# Fitting an antibody to a helix-and-loop site on succinate dehydrogenase

How can a binder cover greasy side chains without stranding the charges and backbone groups beside them? That is the problem posed by this site on succinate dehydrogenase from Rhodobacterales, where helices and a loop mix hydrocarbon with polar atoms. The binder is an antibody Fv. Every structure and binding effect here is computed rather than measured.

Target: MTKLAAFLLLALAACTPASRDDLTRAAAKTAIRPILADKLPGVPVEPAIDCVIDNANSNELLSLAADSVTGPTASTRQIVTTIVSRTGTIQCLATRGLPALLR

Starting Fv: VH: QVQLVQSGAEVKKPGASVKVSCKASGYTFLMSKVEWVRQAPRQGLEWMGEIRNLNGYTRLNQKFKDRVTMTRDTSTSTVYMELSSLRSEDTAVYYCARSHVFGTEQYWGQGTLVTVSS VL: DIVMTQTPLSLSVTPGQPASISCRSSQSLYDSLGATNLYWYLHKPGQPPQLLIYEGSTRSSGVPDRFSGSGSGTDFTLKISRVEAEDVGVYYCMQTRQLPYTFGGGTKVEIK

Folding the sequences together gives this model.
Amino acid sequence: MTKLAAFLLLALAACTPASRDDLTRAAAKTAIRPILADKLPGVPVEPAIDCVIDNANSNELLSLAADSVTGPTASTRQIVTTIVSRTGTIQCLATRGLPALLR
Amino acid sequence: QVQLVQSGAEVKKPGASVKVSCKASGYTFLMSKVEWVRQAPRQGLEWMGEIRNLNGYTRLNQKFKDRVTMTRDTSTSTVYMELSSLRSEDTAVYYCARSHVFGTEQYWGQGTLVTVSS
Amino acid sequence: DIVMTQTPLSLSVTPGQPASISCRSSQSLYDSLGATNLYWYLHKPGQPPQLLIYEGSTRSSGVPDRFSGSGSGTDFTLKISRVEAEDVGVYYCMQTRQLPYTFGGGTKVEIK
Repeated sequence: MTKLAAFLLLALAACTPASRDDLTRAAAKTAIRPILADKLPGVPVEPAIDCVIDNANSNELLSLAADSVTGPTASTRQIVTTIVSRTGTIQCLATRGLPALLR
Repeated sequence: QVQLVQSGAEVKKPGASVKVSCKASGYTFLMSKVEWVRQAPRQGLEWMGEIRNLNGYTRLNQKFKDRVTMTRDTSTSTVYMELSSLRSEDTAVYYCARSHVFGTEQYWGQGTLVTVSS
Repeated sequence: DIVMTQTPLSLSVTPGQPASISCRSSQSLYDSLGATNLYWYLHKPGQPPQLLIYEGSTRSSGVPDRFSGSGSGTDFTLKISRVEAEDVGVYYCMQTRQLPYTFGGGTKVEIK
């Protein structure tokens, strides 16, 4: 664990539970944004991020948040792949990721 | 086991078009991409392009971009590659390959022979 | 276009012996996300191509551990620790760093 990752974990421990969840989710979004932009061309990136984050479990979110400090790694890509293979994530991406002009 | 089923062999004259289908059924069709690769007789493999099944987004080899069209039909889980203005050099076996857009496991069709002759 | 140069063009290997195939790209295959955009394929006679190695060194599911990929930047190697009869075919490297994606010229592996 890098000094920057340890600092992030210590900052989370100093906040309220709700604030820690918000910081964890924000950090996780930062880590996955470039991966989703690369892998889902033509899909609005912000809805795609929400789909992934909303279908991640707590351990996955913490791991992704730690990766936001050091940048994406092979582990980051594997965690995202696991989440996007879930039925809930696929359904979310199919409804939120389609261009609005088809409505 | 998921299997890709391609349409049958075709014989065409120069200047015609061919449309090859690839049924890529199974769960996760929407999160899949399909790539097209061809091999001319006694030649290596050549990448033609890919389509993302979620939204139909394509990346095409510039060599073919004026002559190749890739589409998908989500209701039948089928992807199509159409090559127009055929030349004798387009004689080849055309393969489709499906993978998850984030993964790298691939499933391949058995190939479709397209013969272009006068 | 990125040119992929494979050597050798063919190999004749005694069963159980190692084999090594080289692939060189005209440009670096690293991207800004830390991925190595290199793949290895095997095209066996009478079958469609199959993916062996992705991201330079990771075996695809179901690929035996006698296959290994290594290398960096522009120089890549596929090794088969002990060649078996089922490994006969043409091996291709492919880059996905830059459109159009391009294959190497192929390396034919056969059994002596």

Binder residues are marked HC (heavy chain) or LC (light chain), and unmarked residues belong to the target. Numbering is sequential along each chain. Each variant is built on and compared with the incumbent, the best design so far.

## The rim of the interface

HC L30 in CDR-H1 grazes A94, while HC R59 in CDR-H2 hydrogen-bonds to the D38 backbone. Is HC L to Y at position 30, with HC R to Y at position 59, an upgrade?

No, it is a predicted downgrade. The variant has no reliable modelled pose, so contacts cannot explain the loss, and either tyrosine could be responsible.

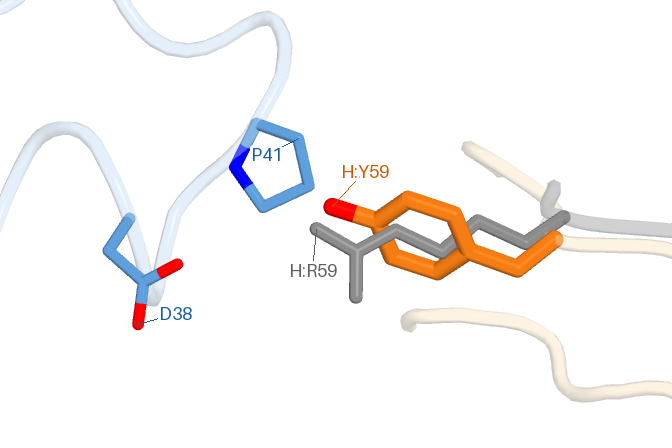
HC R to Y at position 59 near D38 and P41, with the old side chain gray, the new one orange and target residues blue. Each close-up shows one of several predicted models, with close polar atoms joined by dashes; a bond that most other predictions lack is treated as absent in the text.

LC G34 in CDR-L1 lightly touches R77. How would you characterise the effect of LC G to A at position 34?

Neutral: predicted binding is essentially unaltered. Alanine brushes P72 and R77, probably burying too little surface to matter.

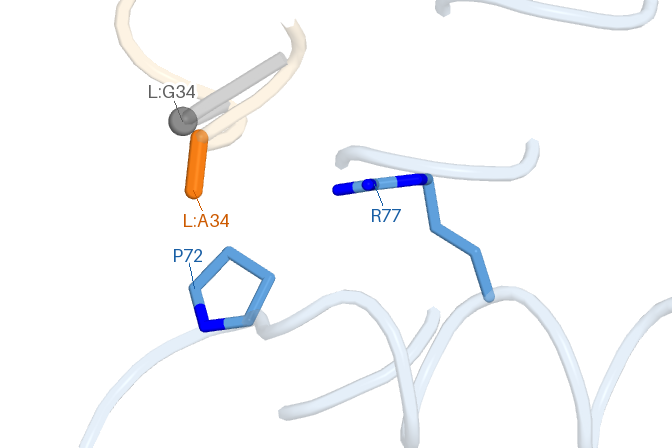
LC G to A at position 34, beside P72 and R77.

## Around K39, L40 and P41

HC R52 hydrogen-bonds to the K39 backbone and rests against P41, while HC V101 in CDR-H3 skims K39 and L40. Suppose you could order a variant with HC R to I at position 52 and HC V to I at position 101. Would it bind better or worse?

Neither, it is predicted to bind about the same. HC I52 keeps the P41 contact without the hydrogen bond, HC I101 presses against K39 and L40, and HC R59 gains contact with P41. Added packing may offset the lost bond, or neither may matter much.

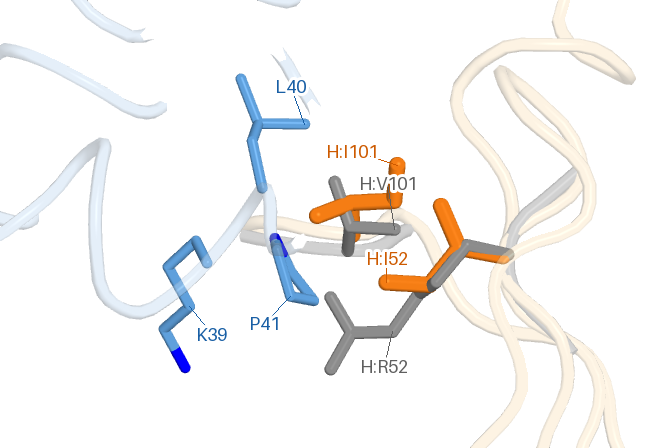
HC R to I at position 52 and V to I at position 101, with K39, L40 and P41.

The incumbent still has HC R52 against K39 and P41. Is HC R to V at position 52, alone, affinity-enhancing, affinity-reducing or neutral?

Neutral, by prediction. Valine also lies against P41, and its side chain cannot hydrogen-bond. This suggests that arginine's bond brings little net benefit, perhaps because water is an equally good partner.

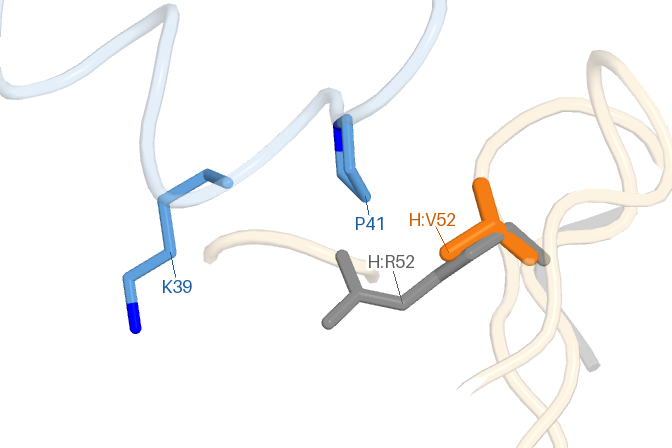
HC R to V at position 52, with K39 and P41.

## The helical face around I90

HC T28 grazes I90, and HC L54 loosely touches V43, L93, A94 and L98. Is HC T to V at position 28, with HC L to V at position 54, an upgrade?

No, the prediction is more of a sidegrade. HC V28 makes no lasting contact, HC V54 settles against L98, and HC L30 picks up L102. Hydrophobic contact seems to be rearranged without much gain.

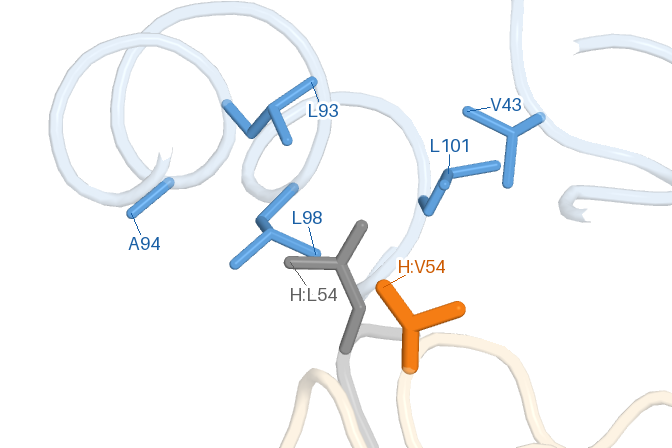
HC L to V at position 54, among V43, L93, A94, L98 and L101.

In the incumbent, HC L30 only just reaches A94. What is the effect of HC L to V at position 30?

Neutral: computed binding hardly moves. HC V30 and HC F29 both meet I90, while HC M31 leaves I90 for L40, apparently an even trade. The starting design remains the incumbent.

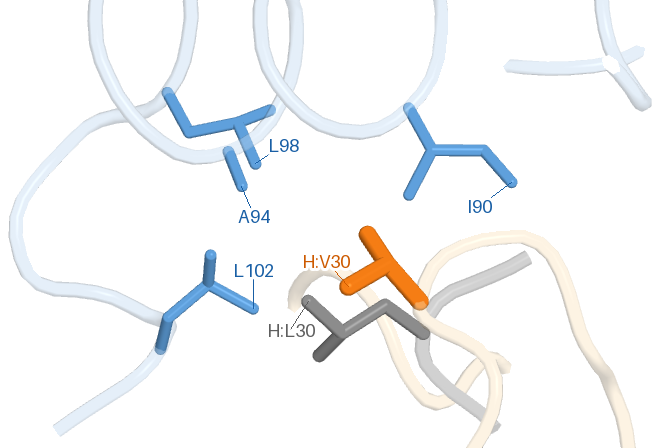
HC L to V at position 30, with I90, A94, L98 and L102.

## Where CDR-H2 and CDR-H3 meet the target loop

Another variant you might order has HC R to Y at position 52, replacing the arginine that bonds to K39 and leans on P41. Does it bind better or worse than the incumbent?

Better: predicted binding improves, and HC Y52 is carried forward. Tyrosine lies against P41 without the K39 bond. Isoleucine and valine touch that proline too, so hydrophobic contact alone seems insufficient. A plausible reason is that an aromatic face pairs especially well with the ring hydrogens of proline.

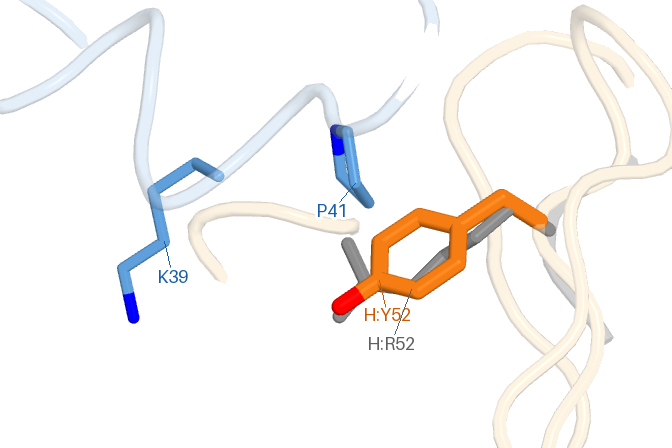
HC R to Y at position 52, with K39 and P41.

HC V101 makes only glancing contact with K39 and L40. How would you classify HC V to P at position 101?

Affinity-enhancing in the prediction, so HC P101 joins HC Y52 in the incumbent. The contacts do not explain it: proline touches the same residues just as lightly, HC M31 loses L93, and HC N55 loses its hydrogen bond to the P41 backbone. Proline restricts backbone rotation and may hold CDR-H3 in a shape suited to binding, next to the extensively packed HC F102.

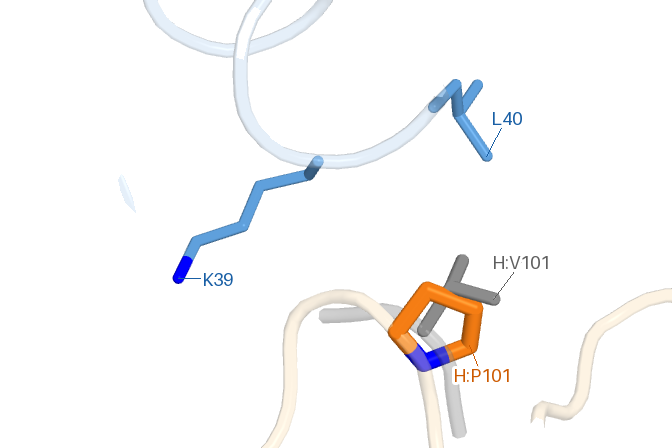
HC V to P at position 101, with K39 and L40.

## The surfaces covering I90 and P41

HC M31 now rests on I90. Is HC M to L at position 31 an upgrade?

No, it is a large predicted downgrade. Leucine still meets I90, but neighbouring HC L30 loses the I90 contact it has in this incumbent. Methionine is unbranched and flexible, and may fit a space where forked leucine disturbs its neighbour. Similar size and greasiness do not make residues interchangeable.

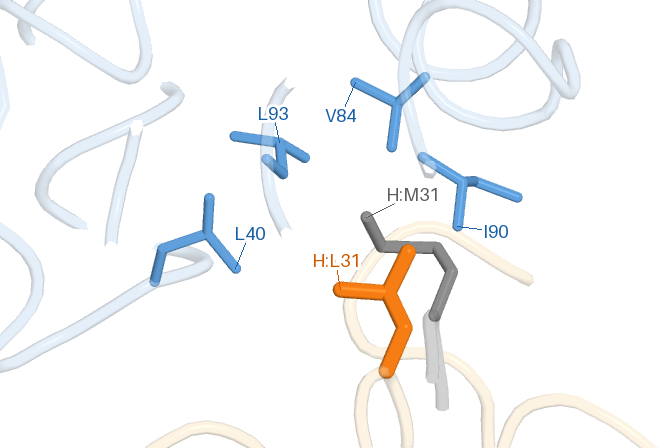
HC M to L at position 31, with L40, V84, I90 and L93.

HC Y52 covers P41, while LC G56 in CDR-L2 has no stable target contact. How would you characterise HC Y to Q at position 52 together with LC G to A at position 56?

Unfavourable: modelled binding suffers. HC Q52 meets L40, and both it and HC N55 hydrogen-bond to the P41 backbone. LC A56 remains unengaged, and HC L30 loses I90. The new bonds may fail to repay the loss of the aromatic ring, although the alanine could also contribute.

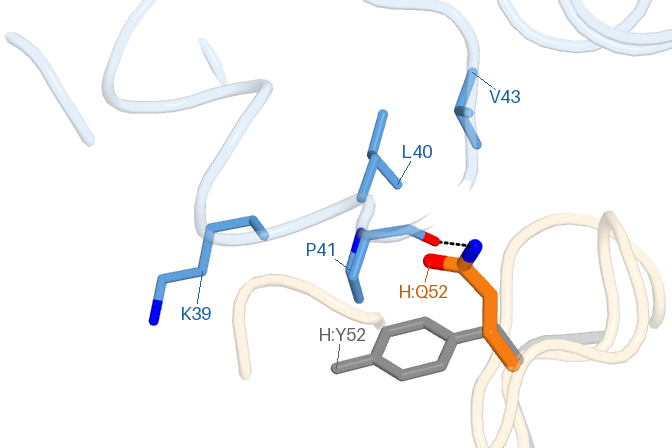
HC Y to Q at position 52, with K39, L40, P41 and V43.

HC L30 and HC M31 both sit against I90. You are weighing an order for HC L to I at position 30 with HC M to L at position 31. Does it bind better or worse?

Worse: expected binding drops. HC I30 only brushes I90, HC L31 contacts V84 and I90, and HC N55 regains its bond to P41. The drop is smaller than with HC L31 alone, so isoleucine may partly accommodate that leucine, but the original pair still appears to fit better.

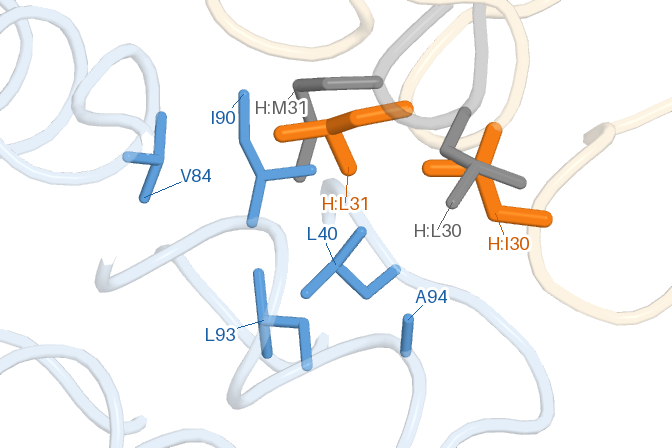
HC L to I at position 30 and M to L at position 31, with L40, V84, I90, L93 and A94.

HC Y57 spans P41 and G42, while HC R59 now merely skims P41. Does HC Y to L at position 57, with HC R to K at position 59, enhance affinity, reduce it or leave it alone?

The pair is computed to be affinity-reducing. HC L57 keeps P41 but misses G42, HC K59 leans on P41, and HC N55 again bonds to P41. Glycine leaves the backbone exposed, which a flat ring probably covers better than leucine does, though the substitutions are not tested separately.

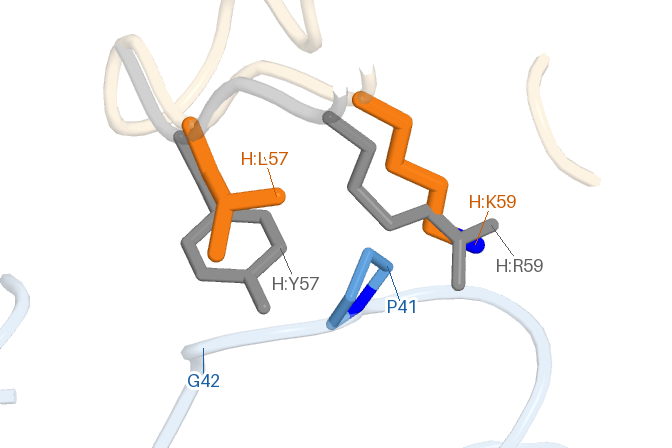
HC Y to L at position 57 and R to K at position 59, with P41 and G42.

With HC L30 resting against I90, is HC L to F at position 30 an upgrade?

No, it is modelled as a downgrade. Phenylalanine contacts A94 instead. HC N55 recovers its P41 bond, but HC L54 loses L93 and HC H100 loses a hydrogen bond to S85. The ring may be too bulky to sit here without shifting other loops, which would also fit the earlier variant with tyrosine at this position.

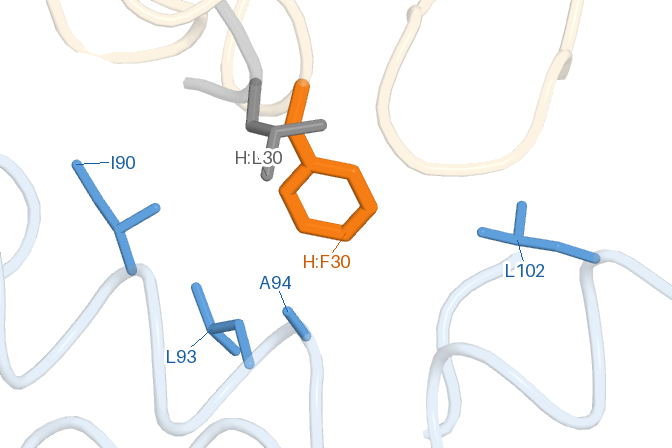
HC L to F at position 30, with I90, L93, A94 and L102.

## CDR-H2 and the flank of CDR-H3

HC R59 grazes P41, and HC G103 has no consistent target contact. What is the effect of HC R to I at position 59 with HC G to S at position 103?

Strongly unfavourable: predicted binding suffers greatly. No dependable pose emerges, so any reason is conjecture. Glycine may permit a CDR-H3 turn that serine resists, or isoleucine may suit position 59 poorly.

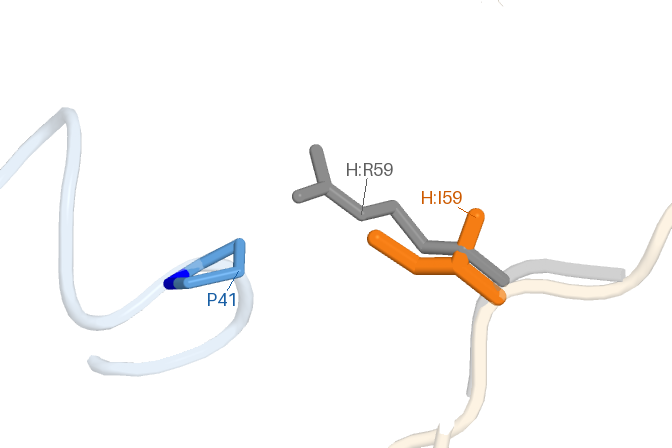
HC R to I at position 59 near P41, with the variant laid onto the incumbent's pose.

HC L54 now lies against L93 and A94, while HC T104 makes no persistent contact. If you order HC L to I at position 54 with HC T to H at position 104, should you expect better or worse binding?

Better: computed binding improves, and both substitutions are kept. HC I54 retains L93 and A94, and HC H104 also lacks a steady partner. Elsewhere, HC M31 gains V84 and HC P101 closes onto L40, while HC F102 loses its backbone hydrogen bond to T81. The loops may settle into closer hydrophobic contact, but neither substitution can be credited alone.

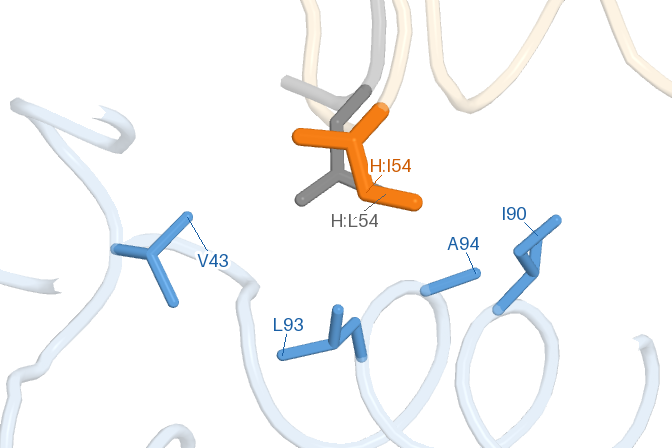
HC L to I at position 54, with V43, I90, L93 and A94.

## The whole interface

The best design carries four HC substitutions: R to Y at position 52, L to I at position 54, V to P at position 101 and T to H at position 104. It is predicted to bind far better than the start, with a confidently modelled interface.

Final Fv: VH: QVQLVQSGAEVKKPGASVKVSCKASGYTFLMSKVEWVRQAPRQGLEWMGEIYNINGYTRLNQKFKDRVTMTRDTSTSTVYMELSSLRSEDTAVYYCARSHPFGHEQYWGQGTLVTVSS VL: DIVMTQTPLSLSVTPGQPASISCRSSQSLYDSLGATNLYWYLHKPGQPPQLLIYEGSTRSSGVPDRFSGSGSGTDFTLKISRVEAEDVGVYYCMQTRQLPYTFGGGTKVEIK

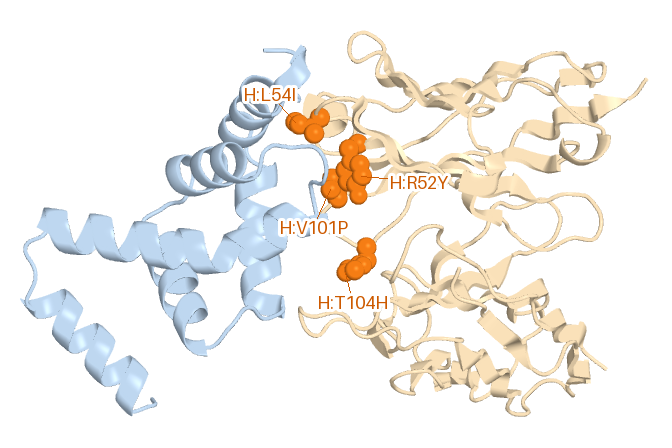
The final complex, with the target pale blue, the binder pale orange and side chains that differ from the start as orange spheres.

What does this target want from a binder? The predictions favour a largely hydrophobic interface carried by the heavy chain. HC F102, never varied, nestles among I35, L36, K39, L40, V80, T81 and V84, with proline preferred beside it at HC 101. The target loop suits tyrosine at HC 52 and probably at HC 57. The I90 face suits flexible methionine at HC 31 and modest aliphatic side chains at HC 30 and HC 54, where isoleucine is favoured together with HC H104.

HC N55 and HC H100 add hydrogen bonds to the G42 backbone and S85, respectively. LC L33 covers P34 and D38, while LC D31 sits near the like charge of D38, a possible liability left untested.

The predictions argue against aromatic bulk at HC 30, leucine at HC 31 and giving up the rings over P41, even for extra hydrogen bonds. They also suggest caution in replacing HC R59 or HC G103, although that evidence comes only from paired substitutions.